# Fitting a nanobody to the strands of a bacterial domain

How does a binder grip a site built mostly of β-strands? Strands offer backbone groups that need hydrogen-bond partners, and here these lay among a mixture of hydrophobic and charged side chains. A binder had to accommodate all of them on one surface.

The target was a bacterial carboxypeptidase regulatory-like domain-containing protein: MRRLLPILIVLASVLGGCGRRVTVTGALTHSETGRPIAGAWVYDPTLDTLAIDSLATPDIEPLDGIHPNKQIVTTDSEGRFVLESISARRHFIYFAAKDFEWIKVDFKAKGRDSIFELNVKLEPEPIEVVY

The starting binder was a nanobody: QVQLVESGGGSVQAGGSLRLSCAASGSTDGISSMGWYRQAPGKQRELVAAITTGGYTLYADFVKGRFTISRDNAKNTVYLQMNSLKPEDTAVYYCKATVRVSTLIYEFEDYWGQGTQVTVSS

Predicted starting complex, target first:
Amino acid sequence: MRRLLPILIVLASVLGGCGRRVTVTGALTHSETGRPIAGAWVYDPTLDTLAIDSLATPDIEPLDGIHPNKQIVTTDSEGRFVLESISARRHFIYFAAKDFEWIKVDFKAKGRDSIFELNVKLEPEPIEVVY
Amino acid sequence: QVQLVESGGGSVQAGGSLRLSCAASGSTDGISSMGWYRQAPGKQRELVAAITTGGYTLYADFVKGRFTISRDNAKNTVYLQMNSLKPEDTAVYYCKATVRVSTLIYEFEDYWGQGTQVTVSS
């Protein structure tokens, strides 16, 4: 069910980054086939948009008619993403893509100036039987 | 528990090269990244370079292409090739591993080596 993701993006936009900062990178893959999921949204409400150079700002396609904010990055053709400068304090990171169930993951780290590999599998949306 | 053993430190003249090694042992399955930090006397410990298990690398600005981090996944070992060394590179170099410590959430903690001295004379 995808009804809550657009609401979460709007509500979470007021959360700024503070405290210790870290970088998270990883790959999104199809849970059944292992194929990479390109063009997926990775949303972290703590992403420090001032640390992201405007030259690197992605031009992200709308998802279900909802336009992204700068706290959303996308996965590349290999399904990989980079979240540069997010909070190390406990928070949720959200993953969404067309034709997949969205999820959130609970993230916490104790270091600073660290990088982490965080790989995620998305479940395809069920094929709807008509008639 | 992860144990980290650094080697390869020593003394060189400016312009020289050194190669640091860090071997991880113990519960290494949860390692997410490994990297090098340095601390000169009277200064705070600072990032030099780090690499994730997925191959993503991060370098401090002062490296300016002089250092290269690499890893050997089969040996759980990371290397720091240090070229064009300067006297300001003199410090204790520490290996760090970030390790996932929970299967329920993405929670990470740091493990540190004992450090290896690098001394660059002019």

Residues were numbered sequentially along each chain, without an antibody numbering scheme. Every mutation was made in the binder and compared with the parent sequence, meaning the best design up to that point. All structures and all verdicts on binding came from computation, and none from measurement.

## S33E

With S33E, predicted affinity fell sharply. In CDR1, S33 had rested against target I115 and hydrogen-bonded to its backbone. The mutant could not be placed reliably on the target, which suggested that a snug spot beside a hydrophobic residue had no room for a longer side chain.

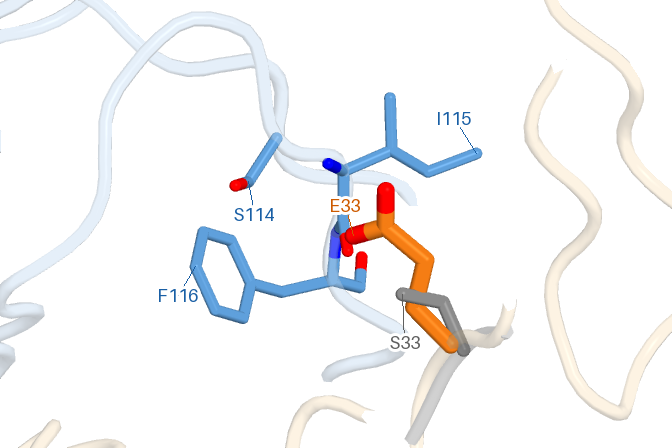
S33E is laid onto the parent's pose near target S114, I115 and F116, with the old side chain gray, the new one orange and target residues blue. Here and below, any dashes link polar atoms that lie close in one sampled model; the text follows the consensus of the predictions, so the two can differ.

## I105T

Next came I105T, which enhanced modelled binding. This CDR3 position touched target D106 both before and after, while binder framework residue Y37 gained a hydrogen bond to target S114. Threonine keeps isoleucine's branched shape but adds a hydroxyl, which may have made it a better neighbour for aspartate, although no new bond appeared there. This mutant became the parent sequence.

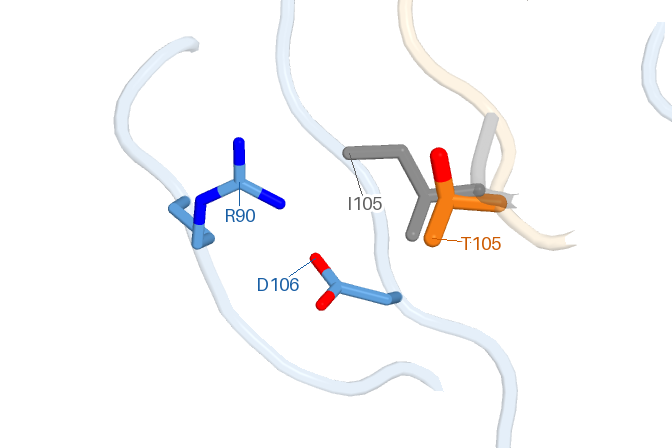
I105T is shown with target R90 and D106.

## F108Y

For F108Y, predicted affinity improved. In CDR3, F108 had lain against target F107 and F116 and paired its backbone with target K108. Tyrosine preserved all of this and added a hydrogen bond to the backbone of target E117. The likely lesson was that a hydroxyl could satisfy a strand's polar group at no cost to aromatic packing. F108Y joined I105T in the parent sequence.

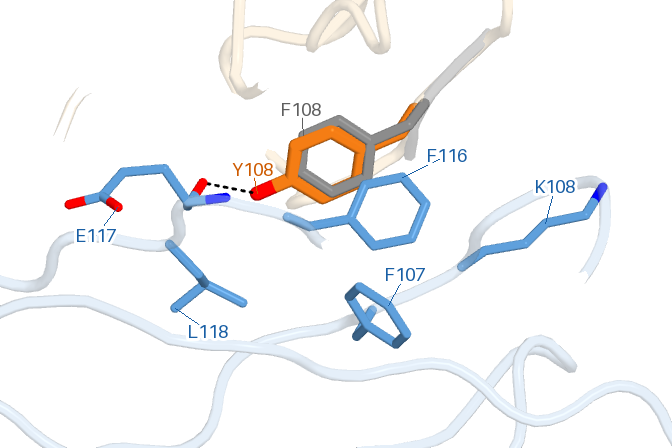
F108Y is shown among target F107, K108, F116, E117 and L118.

## Y106H

When the binder carried Y106H, its computed affinity dropped. Histidine kept this CDR3 residue's contacts with target V105, F107 and L118, and its backbone pairing with target D106 and K108. However, tyrosine's hydrogen bond to the backbone of target N119 disappeared, presumably beyond the smaller ring's reach. A salt bridge gained between binder E107 and target K108 did not compensate.

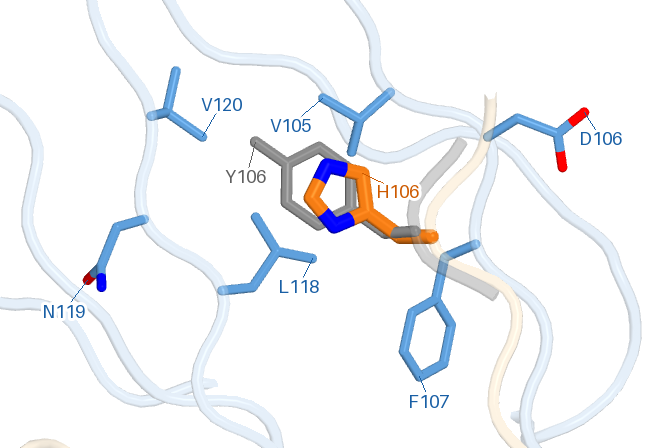
Y106H is shown with target V105, F107, L118 and N119.

## T98L

The T98L mutation greatly diminished predicted binding. T98, in CDR3, had sat against target F116. Leucine might seem a natural partner for that ring, yet no dependable complex emerged. Its extra bulk may have been too much for the space.

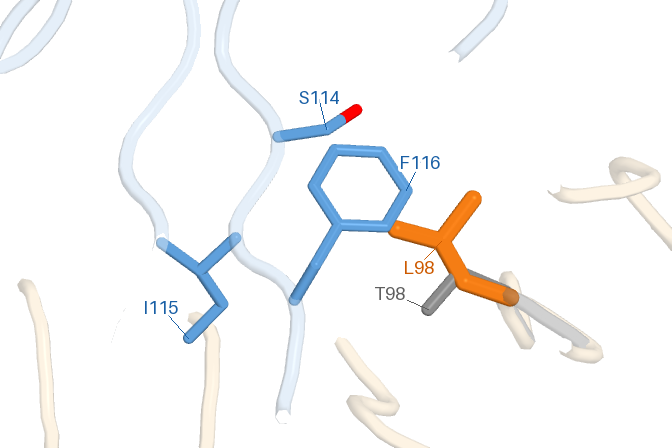
T98L is overlaid on the parent's pose beside target S114, I115 and F116.

## Y56W

Modelled affinity for Y56W was severely compromised. In the parent sequence, this CDR2 tyrosine covered target T25 and V82 and hydrogen-bonded to target E84. Tryptophan left the binding geometry uncertain, perhaps because it could not reproduce tyrosine's arrangement of a compact ring tipped with a hydroxyl.

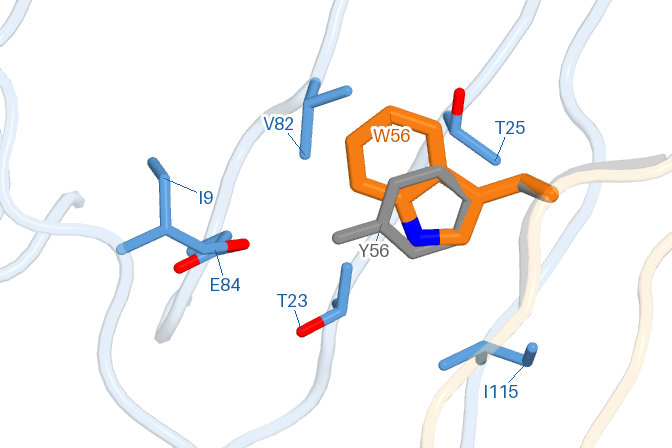
Y56W is superimposed on the parent's pose near target T25, V82 and E84.

## L58N

With L58N in place, affinity was predicted to fall steeply. This CDR2 position still touched target I115, but now with a polar amide, probably a poorer match than leucine's hydrocarbon. Binder Y56 picked up contacts with target T23 and I115, while hydrogen bonds were lost from binder Y37 to the target D113 backbone and from binder K96 to target S114.

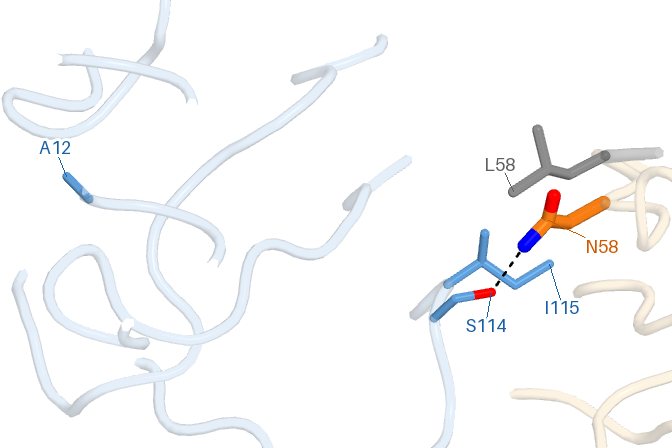
L58N is shown with target S114 and I115.

## S32I

The next mutant, S32I, was expected to bind far more weakly. S32, in CDR1, had hydrogen-bonded to the backbone of target E117. Isoleucine is bulkier and has no hydroxyl to offer a strand, either of which could explain why the mutant found no convincing placement.

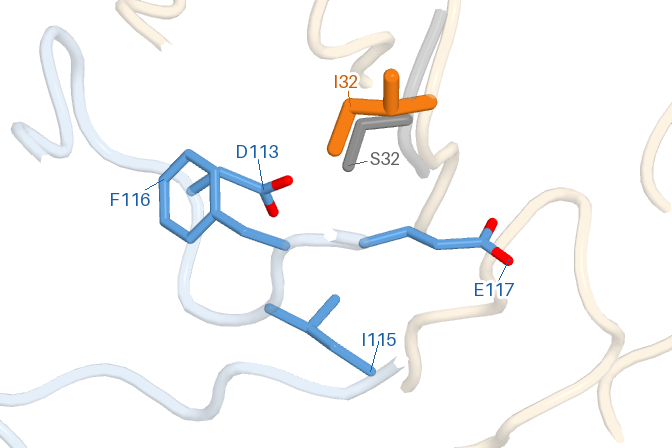
S32I is shown near target I115, F116 and E117.

## T98Y

For T98Y, computed affinity was badly impaired. An aromatic ring could in principle have stacked on target F116, where threonine had rested, but the complex could not be modelled with confidence. Together with leucine, this pointed to a size limit at binder position 98.

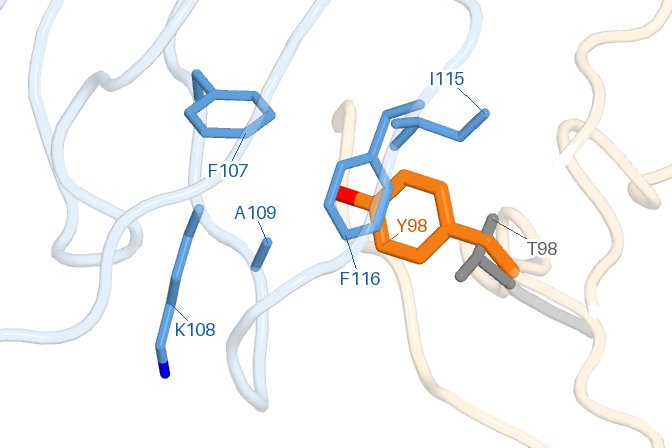
T98Y is laid onto the parent's pose near target F107, I115 and F116.

## Y108N

Once the binder carried Y108N, predicted affinity plunged. Tyrosine had contacted target F107 and F116 while bonding to the target E117 backbone. Asparagine can form hydrogen bonds, but it is short and has no ring, and it gave no trustworthy pose. Since phenylalanine had also supported a complex, the ring seemed to be the underlying requirement.

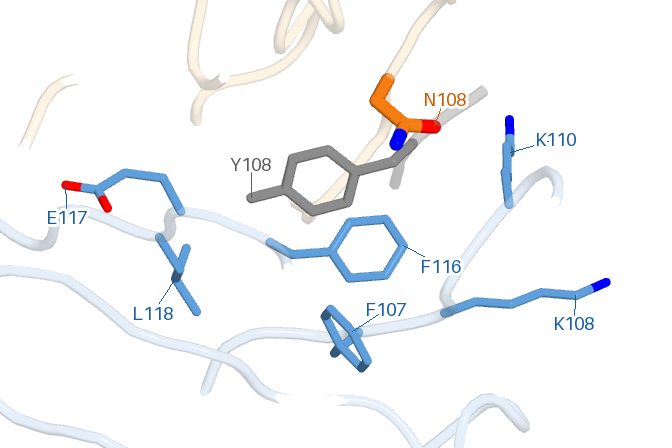
Y108N is shown with target F107, F116 and E117.

## Y106W

Modelled binding was much weakened by Y106W. Tryptophan retained the contacts with target V105, F107 and L118 and the backbone pairing, but like histidine it lost the bond to target N119. A larger ring was apparently no substitute for a well-placed hydroxyl. The contacts did not explain why it fared worse than histidine.

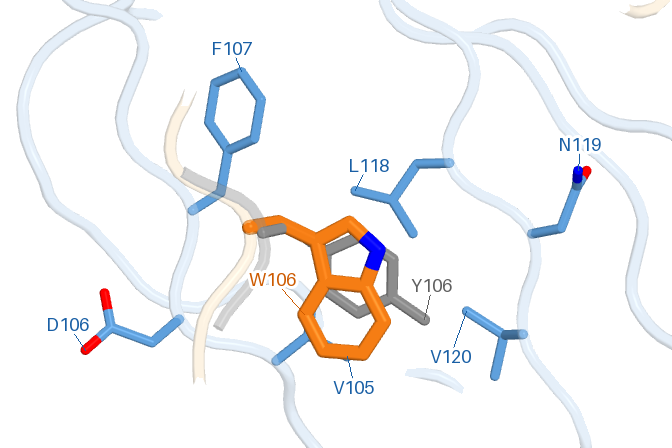
Y106W is shown among target V105, F107, L118 and N119.

## Y106V

The affinity forecast for Y106V was far below that of the parent sequence. Valine touched the same hydrophobic target residues and kept the backbone pairing, and binder Y108 even gained a backbone hydrogen bond with target K110. Yet the bond to target N119 was again missing. Its absence from every replacement here suggested that it mattered.

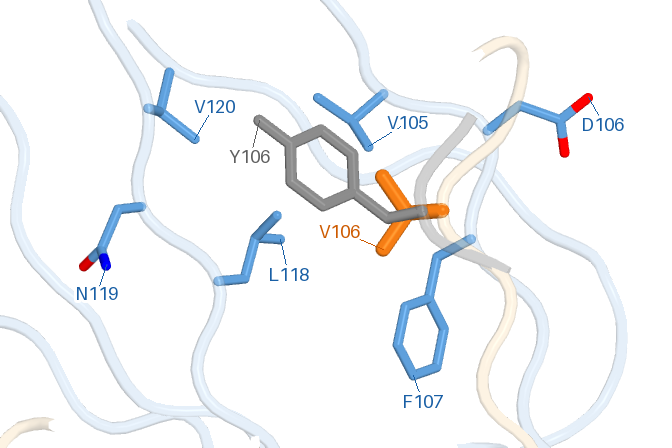
Y106V is shown beside target V105, F107, L118 and N119.

## S33V

With S33V, predicted affinity declined. Valine gave up serine's contact and hydrogen bond with target I115, meeting target F116 and E117 instead, and the whole binder shifted.

Binder T53 gained hydrogen bonds to target E117, and binder Y37 traded its bond to the target D113 backbone for one to that side chain. Meanwhile, binder S32 lost its bond to target E117, and binder A50 left target I115. As with glutamate, the original arrangement seemed to depend on serine's small size and hydroxyl.

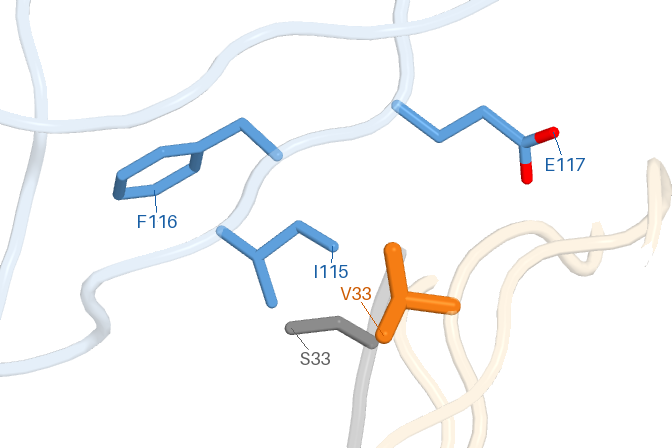
S33V is shown with target I115, F116 and E117.

## D110E

The D110E mutation sharply reduced computed binding. Binder D110, in CDR3, had only grazed target K110 and G111, and glutamate kept its charge while adding a single methylene. Even so, no reliable complex was obtained. Such slight contacts did not account for the result.

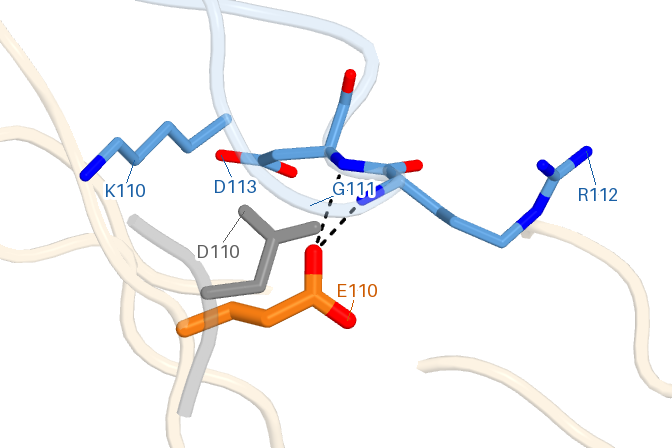
D110E is shown near target K110, G111, R112 and D113.

## Y56R

Predicted affinity for Y56R was heavily compromised. Arginine might have paired with target E84, tyrosine's hydrogen-bond partner, but the mutant had no well-defined pose. As with tryptophan, the likely problem was losing a side chain shaped to cover target T25 and V82 while also reaching E84.

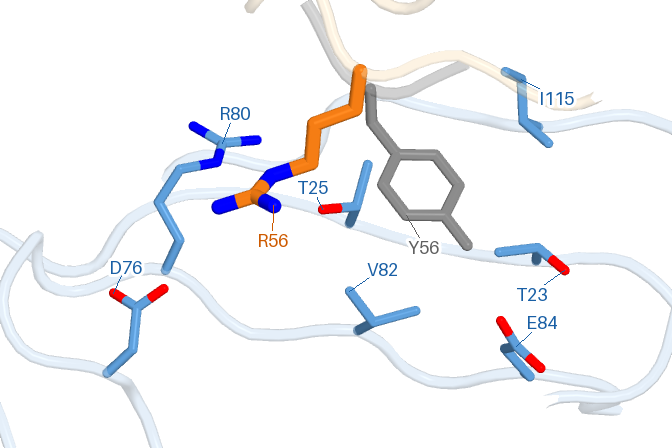
Y56R is overlaid on the parent's pose near target T25, R80, V82 and E84.

## L58F

When the binder carried L58F, modelled affinity fell a long way. Phenylalanine was hydrophobic, like the leucine that had met target I115, yet its placement on the target remained unresolved. Taken with asparagine, this implied that the position needed leucine's shape as well as its nonpolar character.

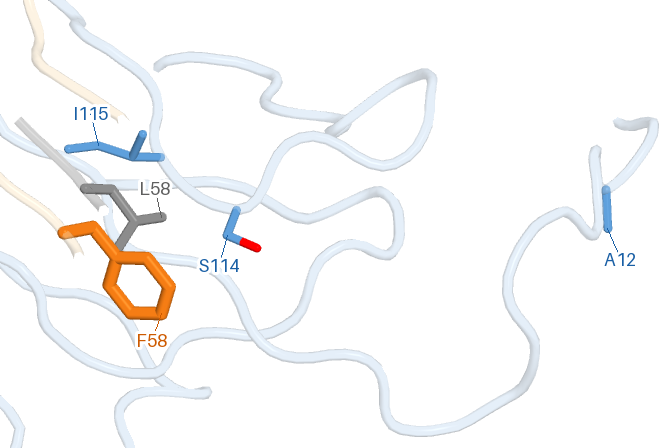
L58F is shown beside target S114 and I115.

## Y108E

Then came Y108E, which greatly lowered predicted binding and yielded no credible complex. Glutamate replaced the ring that had lain against target F107 and F116 with a carboxylate. Stripping water from that charge would probably be costly, with little aromatic contact in return.

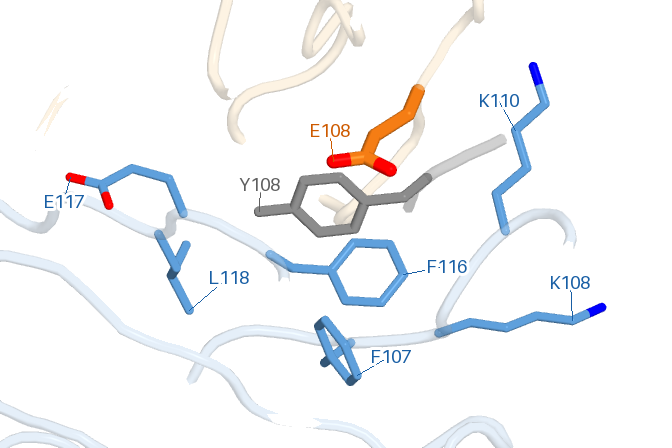
Y108E is shown among target F107, K108, F116 and E117.

## Y108D

For Y108D, expected affinity was also far poorer, and the binding mode was again uncertain. Aspartate was shorter still, and unlikely to span tyrosine's contacts from target F107 and F116 to the E117 backbone. Neutral or charged, the ringless replacements all argued for an aromatic residue here.

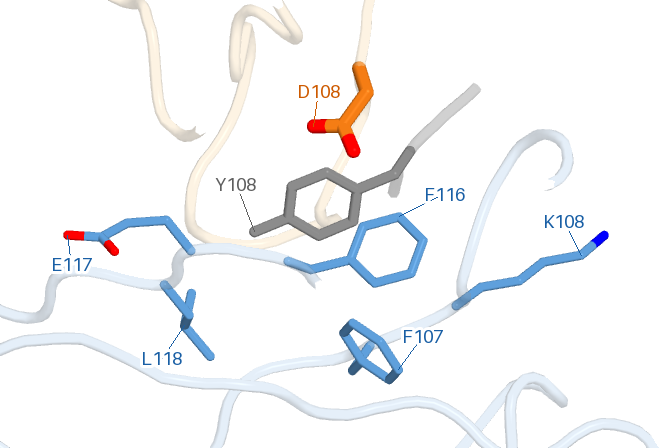
Y108D is shown with target F107, F116 and E117.

## The final design

The best design carried I105T and F108Y. It was predicted to bind far better than the starting nanobody, and its interface was modelled with confidence.

Its sequence was: QVQLVESGGGSVQAGGSLRLSCAASGSTDGISSMGWYRQAPGKQRELVAAITTGGYTLYADFVKGRFTISRDNAKNTVYLQMNSLKPEDTAVYYCKATVRVSTLTYEYEDYWGQGTQVTVSS

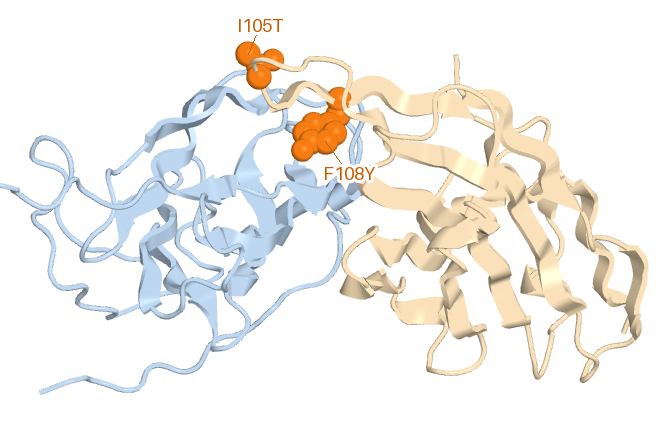
The whole final complex is shown with the target pale blue, the binder pale orange and the side chains that differ from the start as orange spheres.

## What this target wants from a binder

The predictions favored a CDR3 that paired its backbone with target D106 and K108 and presented tyrosines at binder positions 106 and 108. Each laid its ring against hydrophobic residues and reached a backbone group, at target N119 and E117 respectively. Beside target D106, threonine was preferred to isoleucine at binder position 105. Binder E107 and E109 formed salt bridges with target R90 and K110, although their contribution was never tested.

Along target I115 to E117, the models favored small hydroxyl-bearing residues: binder S32 and S33 to bond with the backbone, and T98 to fit against target F116. In CDR2, they favored leucine at position 58 against target I115, and tyrosine at position 56 across target T25, V82 and E84.

The changes to avoid, by these predictions, were added bulk at binder positions 32, 33, 58 and 98, a polar amide at 58, replacement of the tyrosine at 56 or 106, and loss of the ring at 108. Even lengthening binder D110 was disfavored. Overall, the predictions favored keeping each side chain's shape and adding polar groups where the target had a polar neighbour to meet them.